Q: The target is a DUF1573 domain-containing protein from Eubacteriales.

Target sequence: MAINLNDIMAEDFQIVVEEYVDRNKNLLDTMSKYQTAAGRLNRAITKAATQCGCISLAGKKREGQAKTNVSGKLCKNCREAIEKEMGDVLFYHAAMCNALGLSIYDVMLKEKQTLFALGEYTLK

Starting minibinder: SFYEFFKYFTAEQILNLLQTELLTFELEIEAGEQDKEEVEEDAKFGLDMHSTAVEFMEDEGFPEADIQQAKELFQAFQEAVQ

Folding the sequences together gives this model.
């Protein structure tokens, strides 16, 4: 079966992540790393808006038009920094799923079904 | 600058950002995986964020409870830096 290089199956990612998890650390360590990774991602995004200025979070959502308050385009450096931190978030998310015997695909499917069933009532 | 950045957000959004940065900084210090230059850079970033938030909220006349919470977060960040 040929795998599209832009498509990494969630199951394959979980398998790869399991090979790189430090086996001397327990689930509480992984949970702490996950929280730190999320914070580092937030920091990288904030630096892009406050230190670099390549994006702005001042954009207003217009009714029926813009879906976000973000304007501008990430420069190469900010994009690379944010992608790196986003990757760490995904790594520890998958590591927790592996430790708990959860399938990322199943979790995503269940969330998608919930969103479709409840529509705009469950906007987060 | 953080001052211009904060003009577009509510008290809740600003306070959540301060809380998240404090927690992230504290967790990184406890992990002990950063070198000295990284710690110093992150400290400067977080101090600037917190101190500017207090100044901005006072200037704009935010509710006193929100200003007090920002001051407490700023103090906690200062203590974490030391």
């Amino acid at each position: 079966m040929a795998i599209n290089l832009n498509d990494i199956m969630a199951e394959d990612f979980q398998i790869v992540v399991e090979e790189y998890v430090d086996r001397n650390k327990n689930l509480l360590d992984t949970m702490s790393k996950y929280q730190t990774a999320a914070g580092r991602l937030n920091r990288a995004i904030t630096k892009a808006a406050t230190q670099c200025g390549c994006i702005s979070l001042a954009g207003k959502k217009r009714e029926g038009q813009a879906k976000t308050n973000v304007s501008g385009k990430l420069c190469k450096n900010c994009r690379e920094a944010i992608e790196k931190e986003m990757g760490d978030v995904l790594f520890y998310h998958a590591a927790m799923c592996n430790a708990l015997g959860l399938s990322i695909y199943d979790v995503m499917l269940k969330e998608k079904q919930t969103l479709f069933a409840l529509g705009e009532y469950t906007l987060k | 600058s953080f001052y211009e950045f904060f003009k577009y957000f509510t008290a809740e959004q600003i306070l959540n950002l301060l809380q998240t940065e404090l927690l992230t900084f504290e967790l990184e210090i406890e992990a002990g995986e950063q070198d000295k230059e990284e710690v110093e850079e992150d400290a400067k970033f977080g101090l600037d964020m917190h101190s500017t938030a207090v100044e901005f909220m006072e200037d704009e006349g935010f509710p006193e409870a929100d200003i007090q919470q920002a001051k407490e977060l700023f103090q906690a960040f200062q203590e974490a830096v030391q």

A: Every structure and outcome discussed here is computed, and nothing about binding has been measured.

Q: Which direction does predicted binding move with binder aspartate 35 to threonine?

A: Nowhere; it stays about flat. Neither side chain at this loop position keeps steady contact with the target. The starting design remains the template, the best design so far.

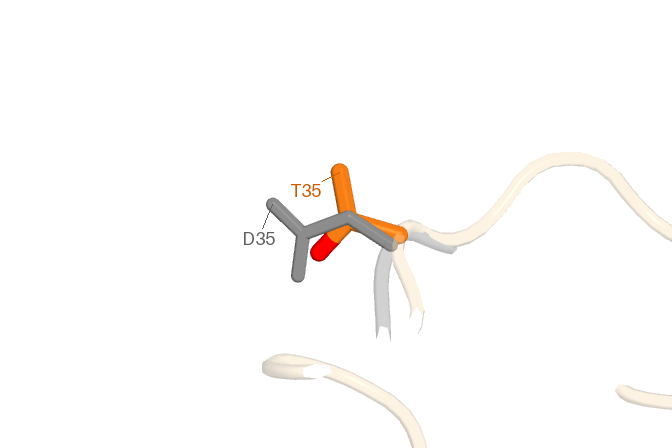
Aspartate 35 to threonine, with the old side chain gray and the new one orange; target residues, blue in close-ups, are too distant to appear. These views use one predicted model apiece and draw its polar contacts as dashes; only those that persist from model to model count as bonds in the text.

Q: Would glutamate 21 to tryptophan make the binder better?

A: Probably not; it looks worse in the prediction. Glu21, in the binder's second helix, forms a salt bridge with target Arg43. Tryptophan is bulky and uncharged, and the variant cannot be placed confidently on the target.

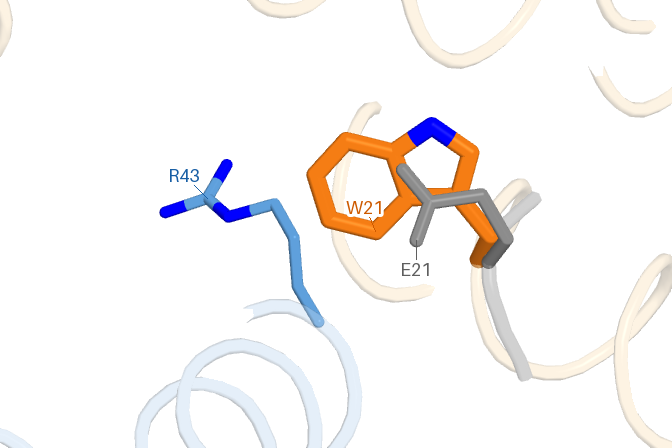
Glutamate 21 to tryptophan, beside target Arg43.

Q: What does phenylalanine 5 to tyrosine do to the modelled strength of the complex?

A: Weakens it. Phe5, in the binder's first helix, rests against target Ala49, Thr50 and Leu57. Tyrosine keeps these contacts and adds target Thr46, but binder Phe2 loses Thr46. The added hydroxyl may disturb how the neighboring rings share this surface.

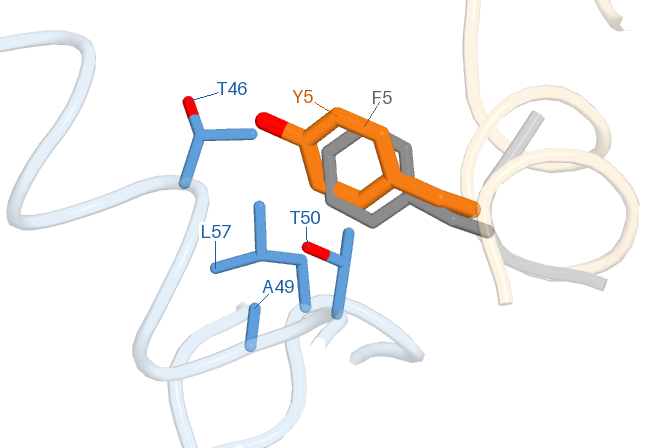
Phenylalanine 5 to tyrosine, with target Thr46, Ala49, Thr50 and Leu57.

Q: Is the phenylalanine 45 to aspartate variant predicted to be the better binder?

A: No, predicted worse. From the third helix, binder Phe45 lies against target Arg43, Thr46, Lys47 and Gln51. With aspartate, no reliable arrangement emerges. Despite the positive charges nearby, this spot seems to suit a ring that covers the carbon-rich parts of those side chains.

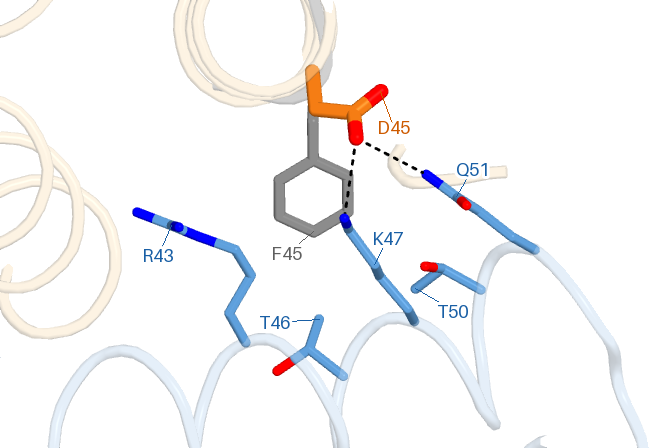
Phenylalanine 45 to aspartate, with target Arg43, Thr46, Lys47 and Gln51.

Q: How is predicted binding affected by glutamate 21 to tyrosine?

A: Negatively. Tyrosine leans on target Arg43 but gives up the salt bridge. That packing apparently cannot replace the charge pairing, even with binder Phe5 now reaching target Thr46.

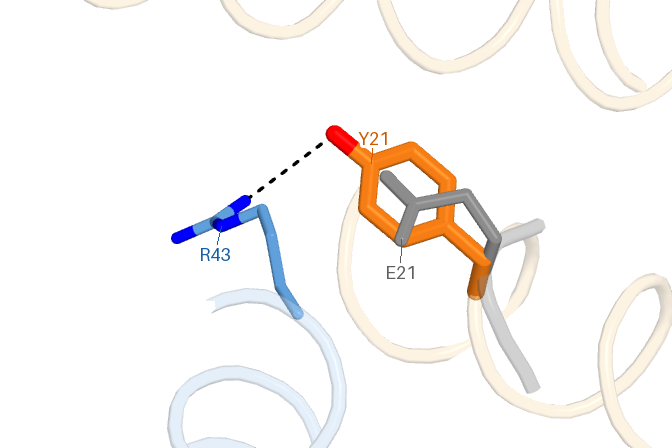
Glutamate 21 to tyrosine, beside target Arg43.

Q: What outcome for binding would you anticipate from phenylalanine 45 to glutamine?

A: A large predicted decline. The ring that covers target Arg43, Thr46, Lys47 and Gln51 is gone, and the binder's placement becomes uncertain. Glutamine is neutral, which suggests that aspartate's trouble here goes beyond its charge.

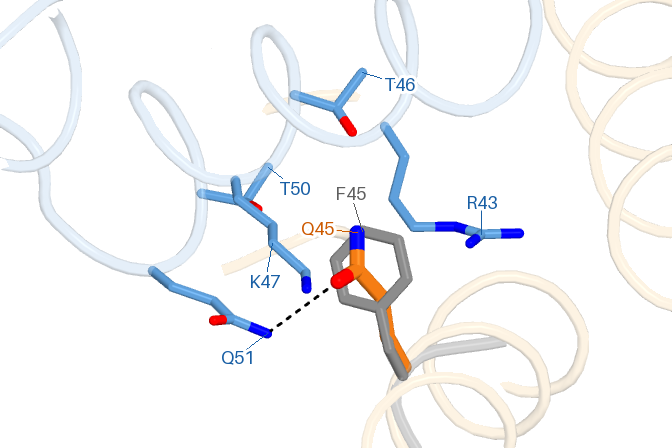
Phenylalanine 45 to glutamine, with target Arg43, Thr46, Lys47 and Gln51.

Q: Which way does computed binding move with leucine 27 to phenylalanine?

A: It stays roughly level. Either side chain reaches from the second helix to target Gln35, so the larger ring seems to add little. The template keeps leucine.

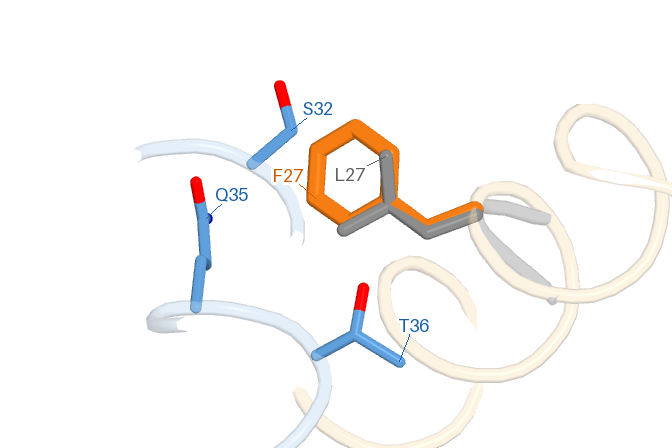
Leucine 27 to phenylalanine, with target Ser32, Gln35 and Thr36.

Q: Would glutamate 21 to aspartate improve the binder?

A: Probably not; it is predicted worse. The salt bridge to target Arg43 survives, but binder Phe2 loses contact with target Thr46. Aspartate is one carbon shorter, so reach may matter here as well as charge.

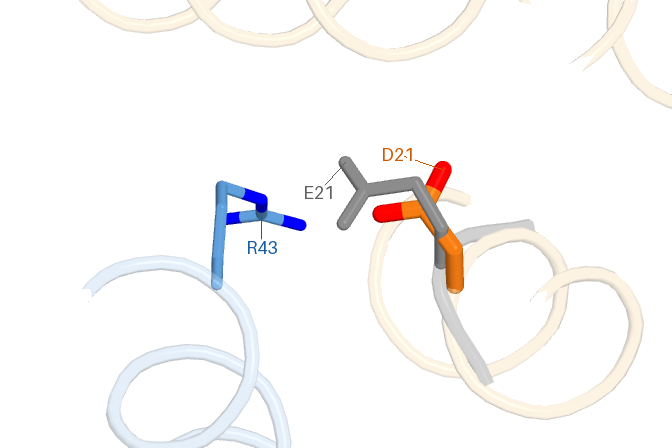
Glutamate 21 to aspartate, beside target Arg43.

Q: What do phenylalanine 5 to tyrosine, glutamate 21 to lysine and aspartate 42 to glutamine together do to the complex?

A: They are predicted to weaken it greatly. In the template, Glu21 and the third helix's Asp42 pair with target Arg43. This variant removes those acids, adds a potentially repulsive lysine and includes the tyrosine that is unfavorable alone. It has no dependable pose, and the blame cannot be divided.

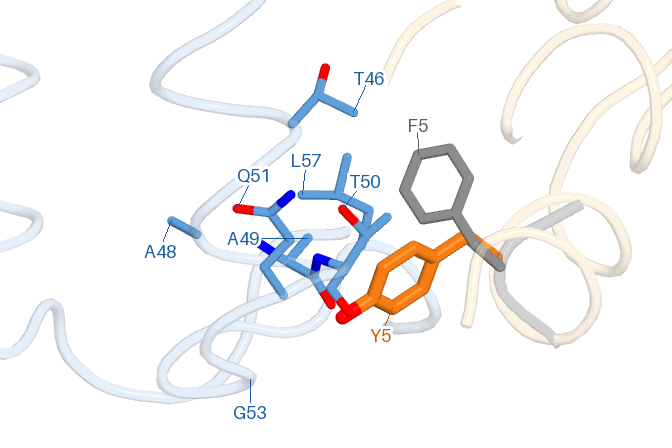
Phenylalanine 5 to tyrosine, with the variant laid onto the template's pose near target Thr46, Ala49, Thr50 and Leu57.

Q: Is the phenylalanine 2 to asparagine variant predicted to bind better?

A: No, predicted worse. Binder Phe2, in the first helix, covers target Thr46 and Thr50, whereas asparagine only grazes Thr50. Binder Phe5 picks up Thr46, but that apparently does not make up for the missing nonpolar ring.

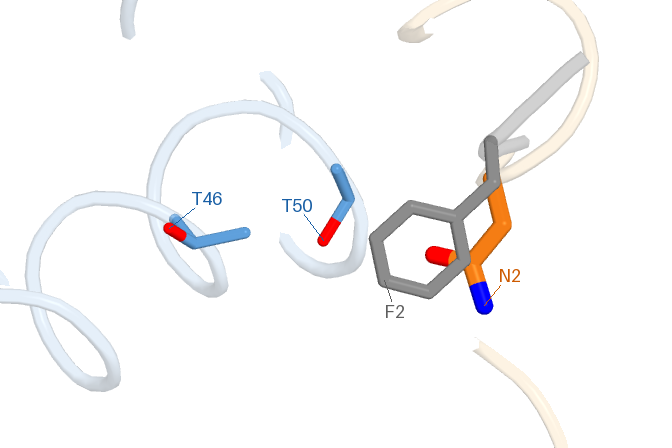
Phenylalanine 2 to asparagine, with target Thr46 and Thr50.

Q: How is binding affected by glutamate 21 to arginine, phenylalanine 25 to leucine and glutamate 41 to asparagine?

A: Very negatively, in the prediction. Binder Phe25 and Glu41, in the second and third helices, only brush target Arg43 and Lys47, respectively. Reversing the charge of binder Glu21 beside Arg43 is a plausible cause, but the mutations come together and the variant's pose is unresolved.

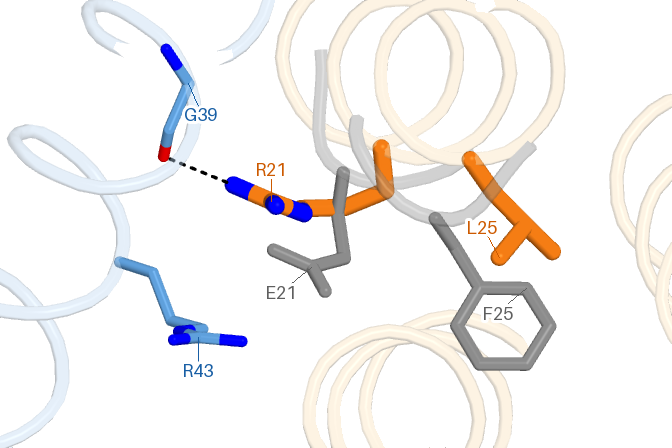
Glutamate 21 to arginine and phenylalanine 25 to leucine, with target Gly39 and Arg43.

Q: What would you anticipate from glutamate 28 to histidine?

A: A steep decline in predicted binding. Binder Glu28, in the second helix, sits against target Thr36 and Arg40 and forms salt bridges with Arg40 and Arg43. Histidine lacks the negative charge that probably holds this patch, and no convincing placement emerges.

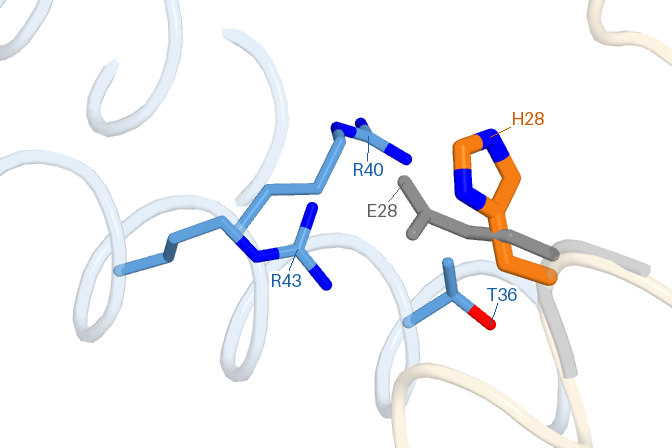
Glutamate 28 to histidine, with target Thr36, Arg40 and Arg43.

Q: Which direction does predicted binding move with leucine 23 to threonine?

A: Upward. This second-helix position becomes smaller and more polar, but it only skims target Gln35 before and after, so the contacts do not explain the gain. The Thr23 variant becomes the template.

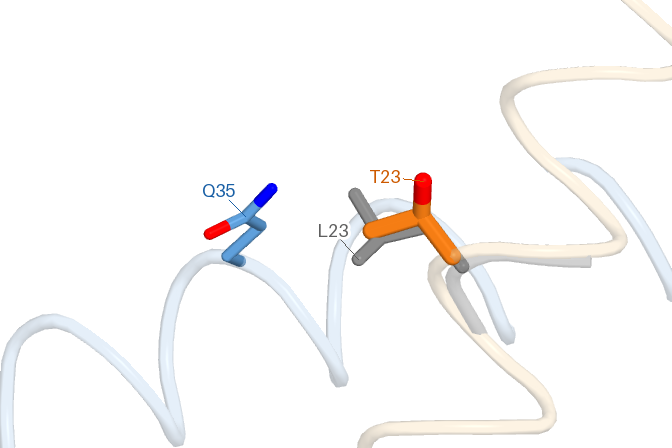
Leucine 23 to threonine, near target Gln35.

Q: Would aspartate 42 to asparagine make the binder better?

A: Probably, yes; it is predicted better. The salt bridge to target Arg43 becomes a hydrogen bond, and the packing against that arginine remains. Binder Glu21 and Glu28 already pair with Arg43, so a neutral amide may ease the crowding of negative charge. Asn42 joins Thr23 in the template.

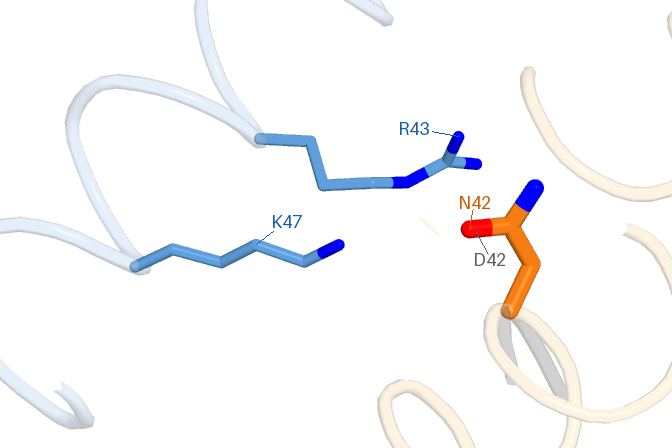
Aspartate 42 to asparagine, with target Arg43 and Lys47.

Q: What do phenylalanine 2 to threonine, phenylalanine 5 to tryptophan and glutamate 28 to glutamine do to the modelled strength of the complex?

A: Weaken it sharply. They shrink one ring's position and enlarge the other beside target Thr50, and remove a charge that pairs with target Arg40 and Arg43. The resulting pose is unreliable, and any of these changes could contribute.

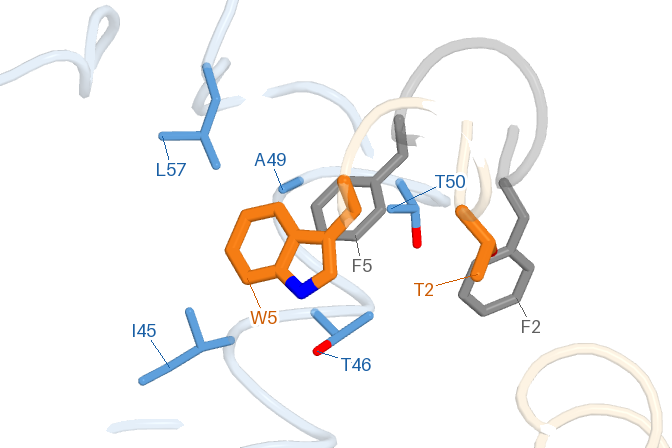
Phenylalanine 5 to tryptophan and phenylalanine 2 to threonine, with target Thr46, Ala49, Thr50 and Leu57.

Q: Is the serine 1 to glycine variant predicted to be the better binder?

A: No, predicted comparable. The binder's first residue makes a hydrogen bond with target Thr50, backbone to backbone, which glycine preserves. The side chain seems to matter little, and the template keeps serine.

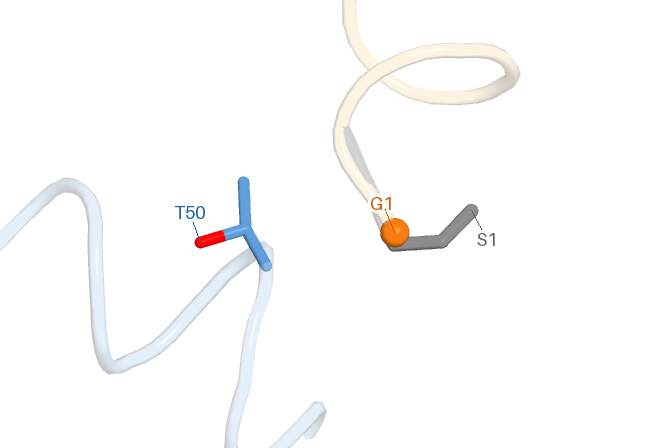
Serine 1 to glycine, beside target Thr50.

Q: How is computed binding affected by phenylalanine 2 to threonine, glutamate 28 to tryptophan and glutamate 41 to aspartate?

A: Negatively, by a wide margin. The binder loses its ring against target Thr46 and Thr50 and its acid beside target Arg40 and Arg43. Binder Glu41, which in this template forms a salt bridge with target Lys47, is also shortened. No trustworthy pose emerges, and the effects cannot be separated.

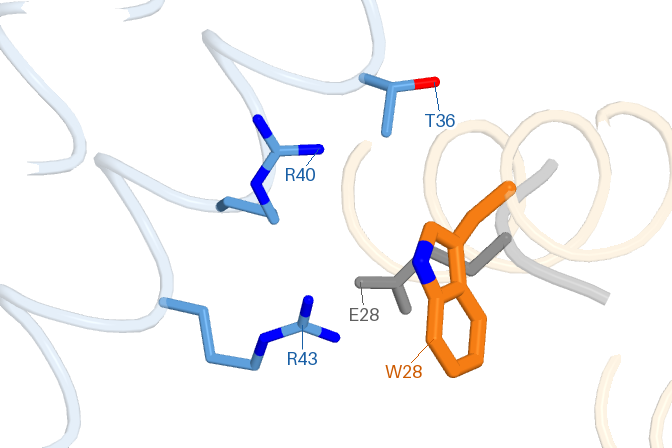
Glutamate 28 to tryptophan, with target Thr36, Arg40 and Arg43.

Q: What would you anticipate from tyrosine 8 to asparagine, leucine 17 to glutamine and aspartate 35 to threonine?

A: An improvement in predicted binding. In a binder loop, Tyr8 contacts target Ala58, while Asn8 meets target Gly59 instead. In the second helix, Leu17 hardly reaches target Thr46, whereas Gln17 hydrogen bonds to the target's Asn42. Binder Thr20 also settles against that asparagine, while binder Phe45 loses target Gln51.

Binder Thr35 still has no steady contact and is neutral alone in the starting design, so the gain probably involves the other mutations, though neither is isolated. All three enter the template.

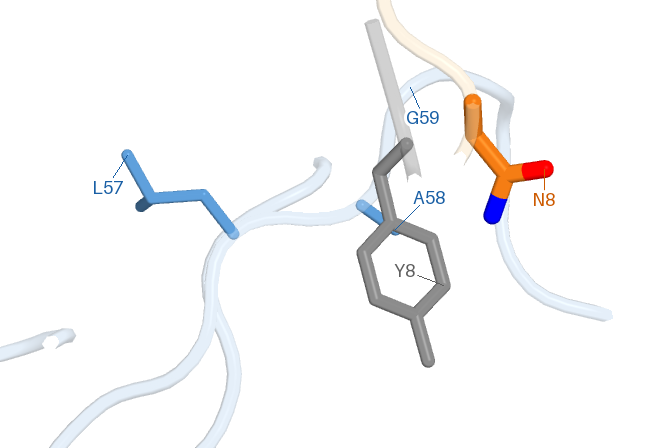
Tyrosine 8 to asparagine, with target Leu57, Ala58 and Gly59.

Q: Which design ranks best overall?

A: The one combining tyrosine 8 to asparagine, leucine 17 to glutamine, leucine 23 to threonine, aspartate 35 to threonine and aspartate 42 to asparagine. It is predicted to bind far better than the start, with a confidently modelled interface.

Its sequence: SFYEFFKNFTAEQILNQLQTELTTFELEIEAGEQTKEEVEENAKFGLDMHSTAVEFMEDEGFPEADIQQAKELFQAFQEAVQ

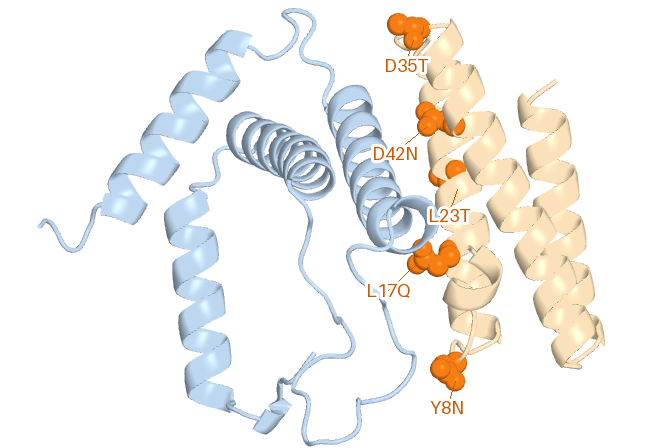
The whole final complex, with the target pale blue, the binder pale orange and side chains that differ from the start as orange spheres.

Q: What does this target want from a binder?

A: The predictions favor glutamates at binder positions 21 and 28, the first facing target Arg43 and the second Arg40 and Arg43, with a neutral asparagine at binder position 42. They also favor phenylalanines at 2 and 5, over the target patch of Thr46, Ala49, Thr50 and Leu57, and at 45, against target Arg43, Thr46 and Lys47.

Binder Thr23 is favored for reasons the contacts leave open, while Asn8 and Gln17 are supported only as part of a combination. Binder positions 1, 27 and 35 tolerate the substitutions tried.

The predictions argue against replacing binder Phe2 or Phe45 with smaller polar side chains, adding a hydroxyl to Phe5, shortening Glu21, or giving up the negative charge at 21 or 28.